The binder covers a patch of a bacterial GAF domain-containing protein where hydrophobic strand residues lie among charged loops and a short stretch of helix. It is a 93-residue minibinder that meets this surface mainly through its fourth helix. All structures and binding outcomes here are computer predictions, with nothing measured experimentally.

Target: MLTHANAVTTFRQLLRTKGVRAALGFLNSISTHRFTALFRFEGGTLRNLHLIDRENPRVERCPDLPVLESYCVYVRNSAKPFLVDDSLHDERVEGHPKRQVVQSYCGVPLINVDGTLFGTICHFDFKPIPFTRDEAFLLDEVAPLLIEAIQATEWYPEIG

Starting binder: SMSRAERRREAERKAAELLKKLEEAVKRKDVKEAQKIIEQIVKEAKGFKDVGRKALEEAKKIIEENAKTEEEIENAGMLKFVVSMMEGNVANQ

This is the structural model for those sequences.
Amino acid sequence: MLTHANAVTTFRQLLRTKGVRAALGFLNSISTHRFTALFRFEGGTLRNLHLIDRENPRVERCPDLPVLESYCVYVRNSAKPFLVDDSLHDERVEGHPKRQVVQSYCGVPLINVDGTLFGTICHFDFKPIPFTRDEAFLLDEVAPLLIEAIQATEWYPEIG
Amino acid sequence: SMSRAERRREAERKAAELLKKLEEAVKRKDVKEAQKIIEQIVKEAKGFKDVGRKALEEAKKIIEENAKTEEEIENAGMLKFVVSMMEGNVANQ
Repeated sequence: MLTHANAVTTFRQLLRTKGVRAALGFLNSISTHRFTALFRFEGGTLRNLHLIDRENPRVERCPDLPVLESYCVYVRNSAKPFLVDDSLHDERVEGHPKRQVVQSYCGVPLINVDGTLFGTICHFDFKPIPFTRDEAFLLDEVAPLLIEAIQATEWYPEIG
Repeated sequence: SMSRAERRREAERKAAELLKKLEEAVKRKDVKEAQKIIEQIVKEAKGFKDVGRKALEEAKKIIEENAKTEEEIENAGMLKFVVSMMEGNVANQ
């Protein structure tokens, strides 16, 4: 059984030896949710840097989208984690354009060393799959490691 | 007024038209237009889940058949995510 400490250690090792996408693949492999995604905030646009889809491993990205059309808007506005176990029974997302299709989501902020918001790391699914506390904490624990790895490599997306 | 059978046939005709436009957009590498077309397929098939589902399966074939270069393969991945999202939309109706 994989403990939190073992999961963080494995994630850090993969980041260092195999890179960001491999580390995200590991996170997805121990999540109950179909998708894991890394997004960057670019004004009102959410730019997808990596997408892991366990049902379609050859899919590597989703299209950029308005921040307002993603639950990542709630992470941007609060600079804190946002978690929805079942969108259809959560009043906070009533009226959101993705409420009917993205039915579970856990996203945490990726914060640069200067305190600005870089983006989000998230798990989500088209089904209402509840997150355990451990799953949410793991995302929060690995977020600083992701920022560190991004800064230590040439992995900054070009701003067009 | 149109009967249910007539509305179904109209949905099938519109899906076929949209699939032709999708192929053109995919060949032009116009991911934004291709995404809009895939979303429109679901809107035009509202009320006829089997029409929507079949059209989305055809969209996947079109996307995959036109992915030869690295850029086209990357575009195909993004569009397959869009199809997956629309399949979820149809299933949740």

Each variant makes one substitution in the parent, the best binder so far.

## Lysine 80

The binder's K80 rests against target V59. Does K to F at position 80 reduce predicted affinity?

No, it raises it, and the substitution is kept. The ring lies against target R58, which also gains a salt bridge to binder E64, while binder N89 leaves target V101. An aromatic face probably suits arginine better than another positive charge does.

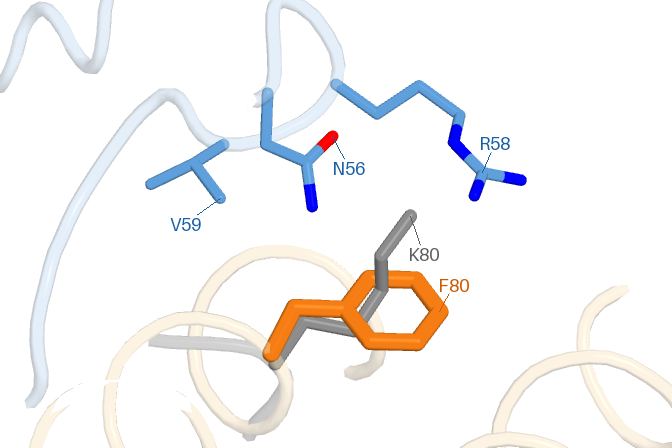
K to F at position 80 near N56, R58 and V59, with the old side chain gray, the new orange and target residues blue. These views use one predicted model apiece and draw its polar contacts as dashes; the text counts only contacts that most of the models share.

## Methionine 86

Binder M86 has no steady target contact. Could you tell me whether M to Q at position 86 is likely to hurt the interaction?

No, it should help, and it is carried forward. Glutamine makes no steady contact either, so the effect seems indirect. Binder G77 and S84 gain hydrogen bonds to target E60 and D53 respectively, and N89 returns to target V101.

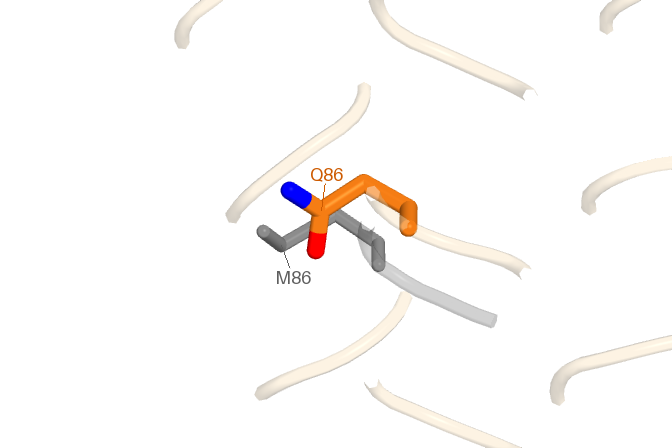
M to Q at position 86, with no target residue close enough to draw.

## Serine 84

Binder S84 hydrogen-bonds to target R34 and D53 and touches F35. After S to K at position 84, how well does the binder bind?

Probably far less well. No reliable bound arrangement emerges. Lysine may be too long for the niche serine occupies.

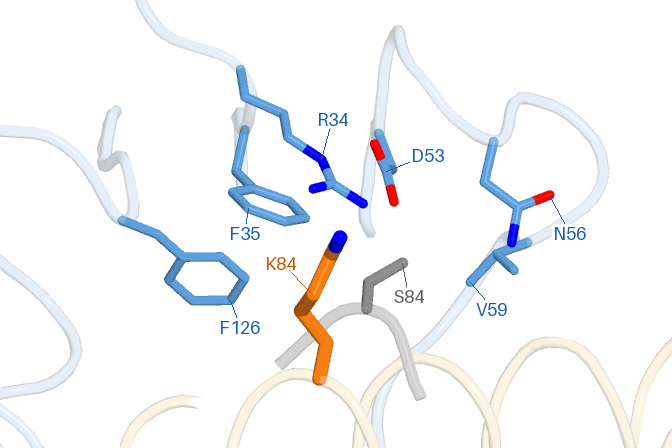
S to K at position 84, with target R34, F35 and D53.

## Methionine 78

Binder M78 lies along target R61, C62 and P63. How does M to W at position 78 affect predicted affinity?

It decreases sharply. Tryptophan keeps only P63, and despite new hydrogen bonds elsewhere, the binder loses its backbone bond to target E60 and its F81 contact with target F35. The rigid ring may displace the helix.

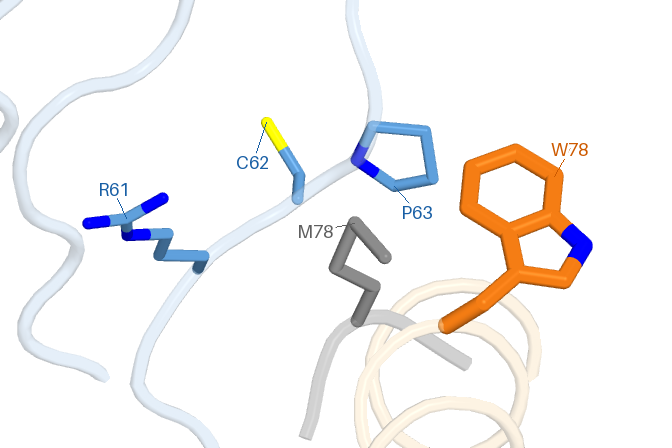
W in place of M at position 78, beside target R61, C62 and P63.

## Phenylalanine 81

Binder F81 nestles among target F35, L51, V59, C62 and F124. What happens to binding with F to W at position 81?

It probably deteriorates greatly. Tryptophan reaches L51, C62 and P63, and the backbone bond to target E60 disappears. The larger ring seems too bulky to let the helix settle.

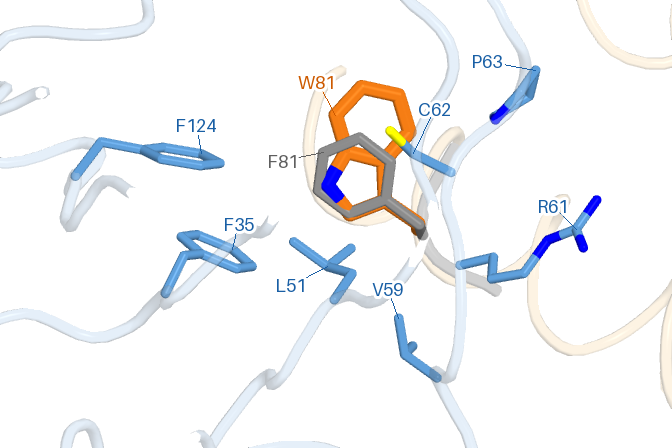
F to W at position 81, among target F35, L51, C62 and F124.

## Methionine 85

Binder M85 touches target V101, V102 and F126. Does M to Y at position 85 reduce predicted affinity?

Yes, it does. Tyrosine meets K98, V101 and F126, but binder N92 loses hydrogen bonds with target Q100 and V101. A stiff ring may fit less readily than methionine's flexible chain.

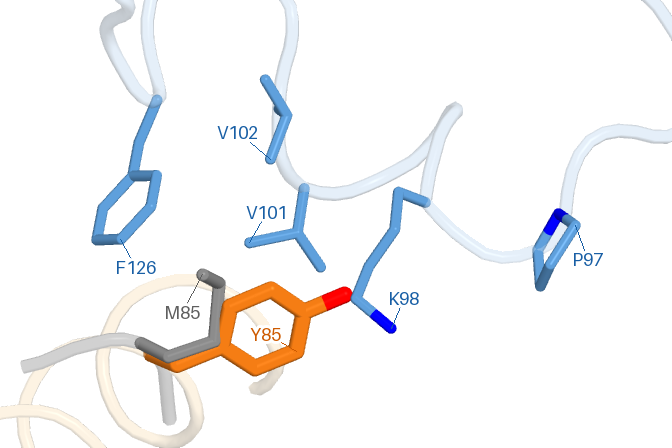
M to Y at position 85, near target K98, V101 and F126.

## Serine 84

The parent's S84 bonds to target R34 and D53 from within the fourth helix. Is S to P at position 84 likely to hurt the interaction?

Yes, probably severely. The complex cannot be modelled with confidence. Proline lacks the hydroxyl and may also distort the helix.

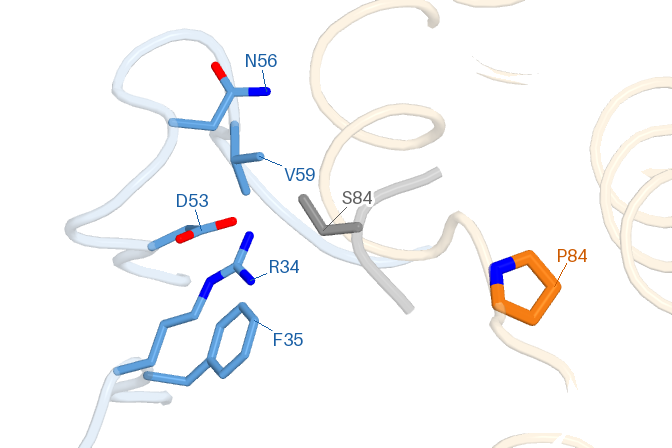
S to P at position 84, overlaid on the parent's pose near target R34, F35 and D53.

## Asparagine 92

Binder N92 hydrogen-bonds to the target backbone at Q100, V101 and F126. After N to L at position 92, how well does the binder bind?

Probably less well. Leucine leans on Q100 and V101, but its side chain cannot hydrogen-bond, which likely explains the decline. The bonds to target E60 and D53 also vanish.

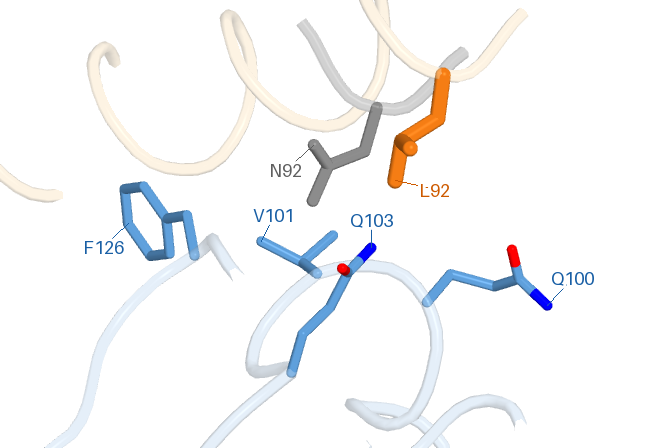
N to L at position 92, with target Q100, V101 and F126.

## Phenylalanine 80

The parent's F80 lies against target R58 and V59. What is the effect of F to Q at position 80 on predicted affinity?

Affinity decreases. Glutamine only grazes target N56 and V59, and the bonds to target E60 and D53 are lost. This loop appears to prefer a broad aromatic face to a slender polar chain.

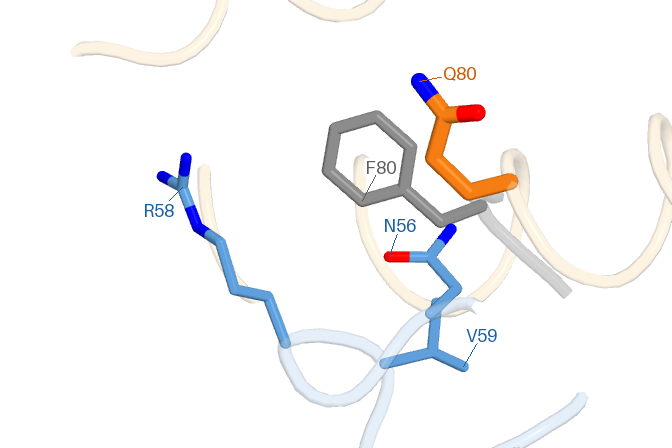
F to Q at position 80, beside target N56, R58 and V59.

## Asparagine 92

Binder N92 ties into the target backbone at Q100, V101 and F126. What happens to binding with N to K at position 92?

It probably deteriorates. Lysine merely brushes Q100, Q103 and F126, and the bonds to target E60 and D53 again disappear. Polarity alone seems insufficient without asparagine's short amide, which both donates and accepts hydrogen bonds.

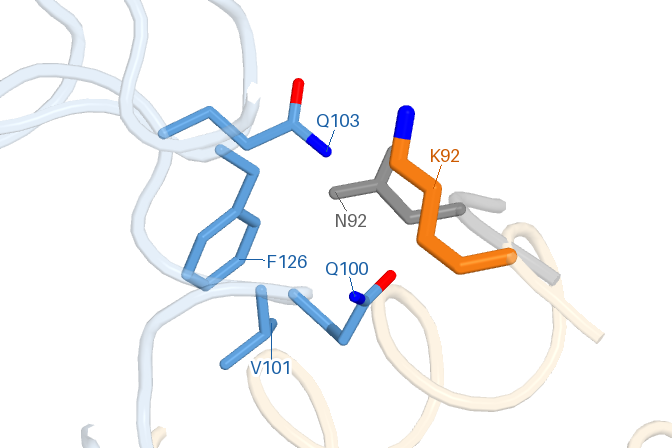
N to K at position 92, near target Q100, Q103 and F126.

## Phenylalanine 81

Binder F81 contacts target F35, L51, V59, C62 and F124. Does F to A at position 81 reduce predicted affinity?

No, it raises it, and this variant becomes the parent. Alanine touches only C62, while binder M85 shifts from target V101 onto F35 and F124. Binder M78 loses target C62, and S84 loses target R34. Given tryptophan's result, less bulk here plausibly eases crowding and lets methionine take over the hydrophobic patch.

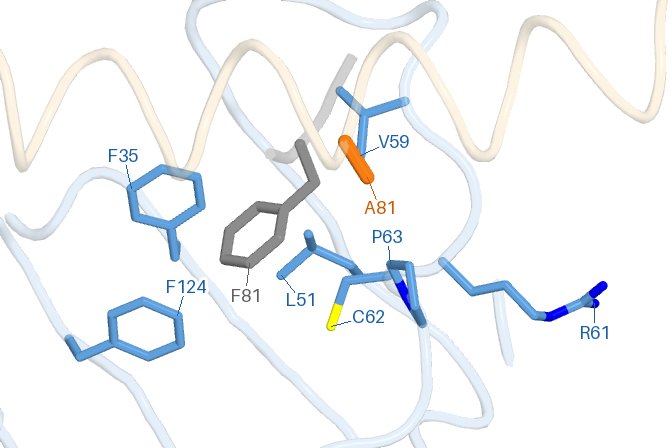
F to A at position 81, with target F35, C62 and F124.

## Glutamate 87

Binder E87 forms a salt bridge with target R34 but sits near the like-charged E55. Would you expect E to K at position 87 to hurt the interaction?

Yes, it likely hurts badly. No dependable pose is found. Repelling R34 presumably costs more than any attraction to E55 repays.

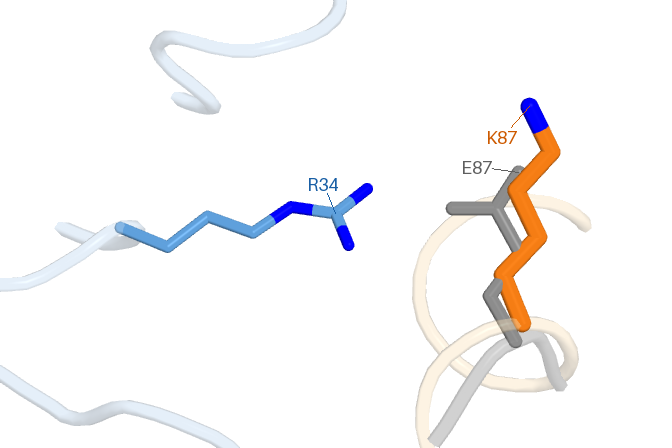
E to K at position 87, overlaid on the parent's pose beside target R34.

## Glutamine 35

Q35, in the binder's second helix, touches target P63. After Q to M at position 35, how well does the binder bind?

Probably about as well as before, so glutamine stays. Methionine makes the same contact, suggesting that either chain can cover the proline.

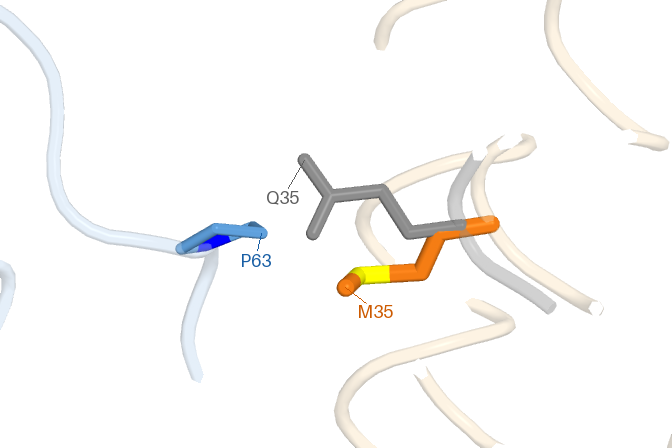
Q to M at position 35, beside target P63.

## Glycine 77

Binder G77 shares a backbone-to-backbone hydrogen bond with target E60. How does G to M at position 77 change predicted affinity?

It falls steeply. Methionine rests against E60 in place of that bond, and target V59 trades binder F80 for A81. The added side chain likely holds the backbones apart.

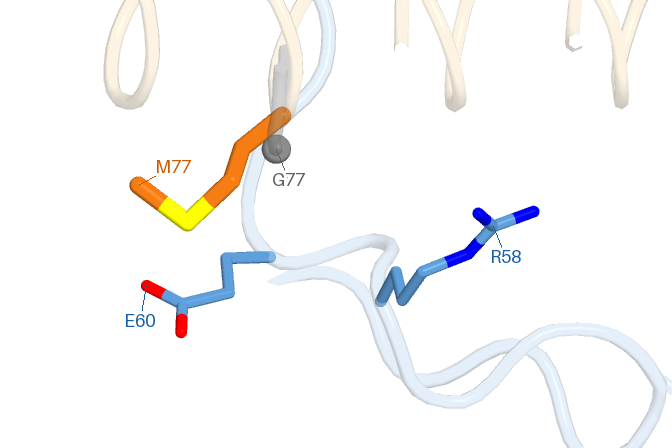
G to M at position 77, with target R58 and E60.

## Glutamate 64

E64, in the binder's third helix, pairs with target R58. What happens to binding with E to D at position 64?

It probably stays level, and the parent is unchanged. Aspartate keeps the salt bridge, so the shorter reach appears adequate.

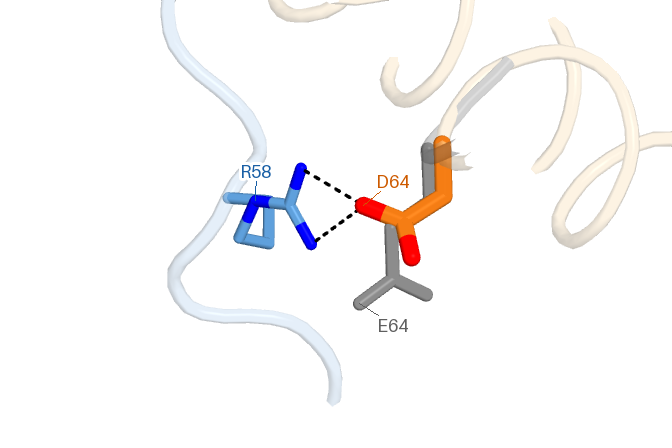
E to D at position 64, beside target R58.

## Serine 84

In the current parent, S84 touches target F35 and hydrogen-bonds to D53. Does S to W at position 84 reduce predicted affinity?

Yes, greatly. The binder has no convincing placement, probably because the niche cannot hold so large a ring.

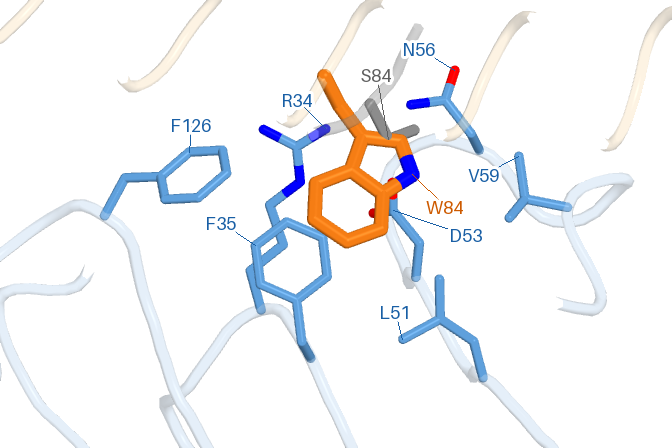
S to W at position 84, among target R34, F35, L51 and D53.

## Serine 84

Binder S84 offers its hydroxyl to target D53, next to F35. Is S to N at position 84 likely to hurt the interaction?

Yes, it likely does serious harm, leaving no trustworthy pose. Asparagine can hydrogen-bond too, so serine's small size and exact geometry seem to matter.

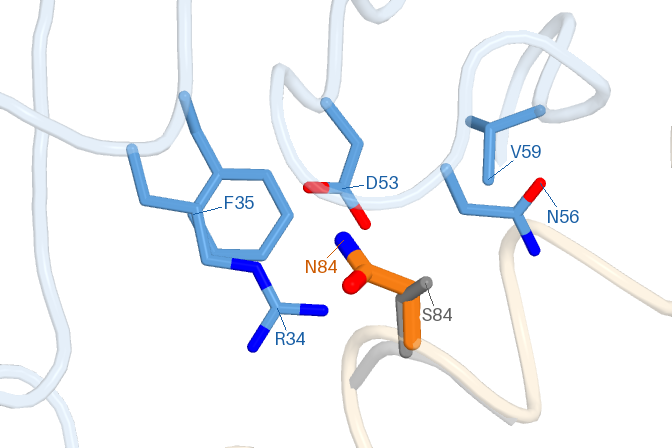
S to N at position 84, overlaid on the parent's pose near target R34, F35 and D53.

## Methionine 85

The parent's M85 covers target F35 and F124. After M to A at position 85, how well does the binder bind?

Probably less well. Alanine only skims target F126 and seems too short to fill the patch that methionine reaches.

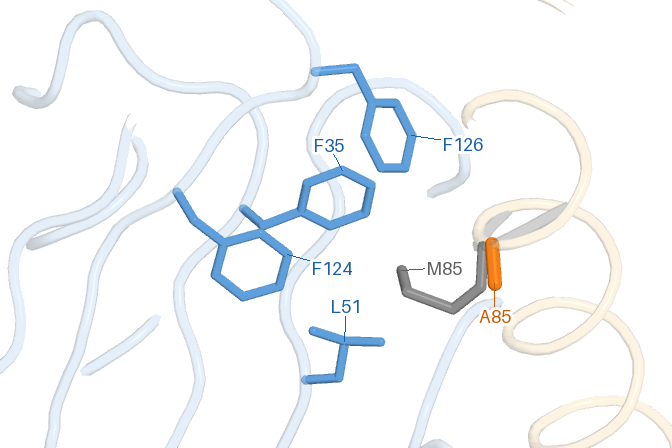
M to A at position 85, with target F35, F124 and F126.

## What the target wants

The best design carries K to F at position 80, F to A at position 81 and M to Q at position 86. It is predicted to bind far better than the starting binder, with a confidently modelled interface.

Final binder: SMSRAERRREAERKAAELLKKLEEAVKRKDVKEAQKIIEQIVKEAKGFKDVGRKALEEAKKIIEENAKTEEEIENAGMLFAVVSMQEGNVANQ

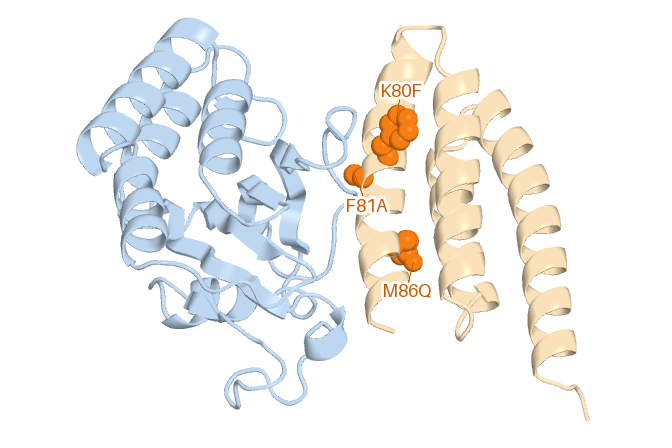
The final complex, with the target pale blue, the binder pale orange and side chains that differ from the start as orange spheres.

The predictions favor a fourth helix that lies close to the target on small residues: glycine at 77 against target E60, alanine at 81 against C62, and serine at 84 bonded to D53. Around them, they favor phenylalanine at 80 for target R58 and V59, and flexible methionines at 78 for P63 and at 85 for F35 and F124. The preferred polar anchors are glutamate at 87 for target R34 and asparagine at 92 for the backbone of V101 and F126. Glutamine at 86 seems to help indirectly, while positions 35 and 64 tolerate similar side chains.

The predictions disfavor added bulk at 77, 78, 81 and 84, proline at 84, a slender polar chain at 80, tyrosine or alanine at 85, a positive charge at 87, and leucine or lysine at 92.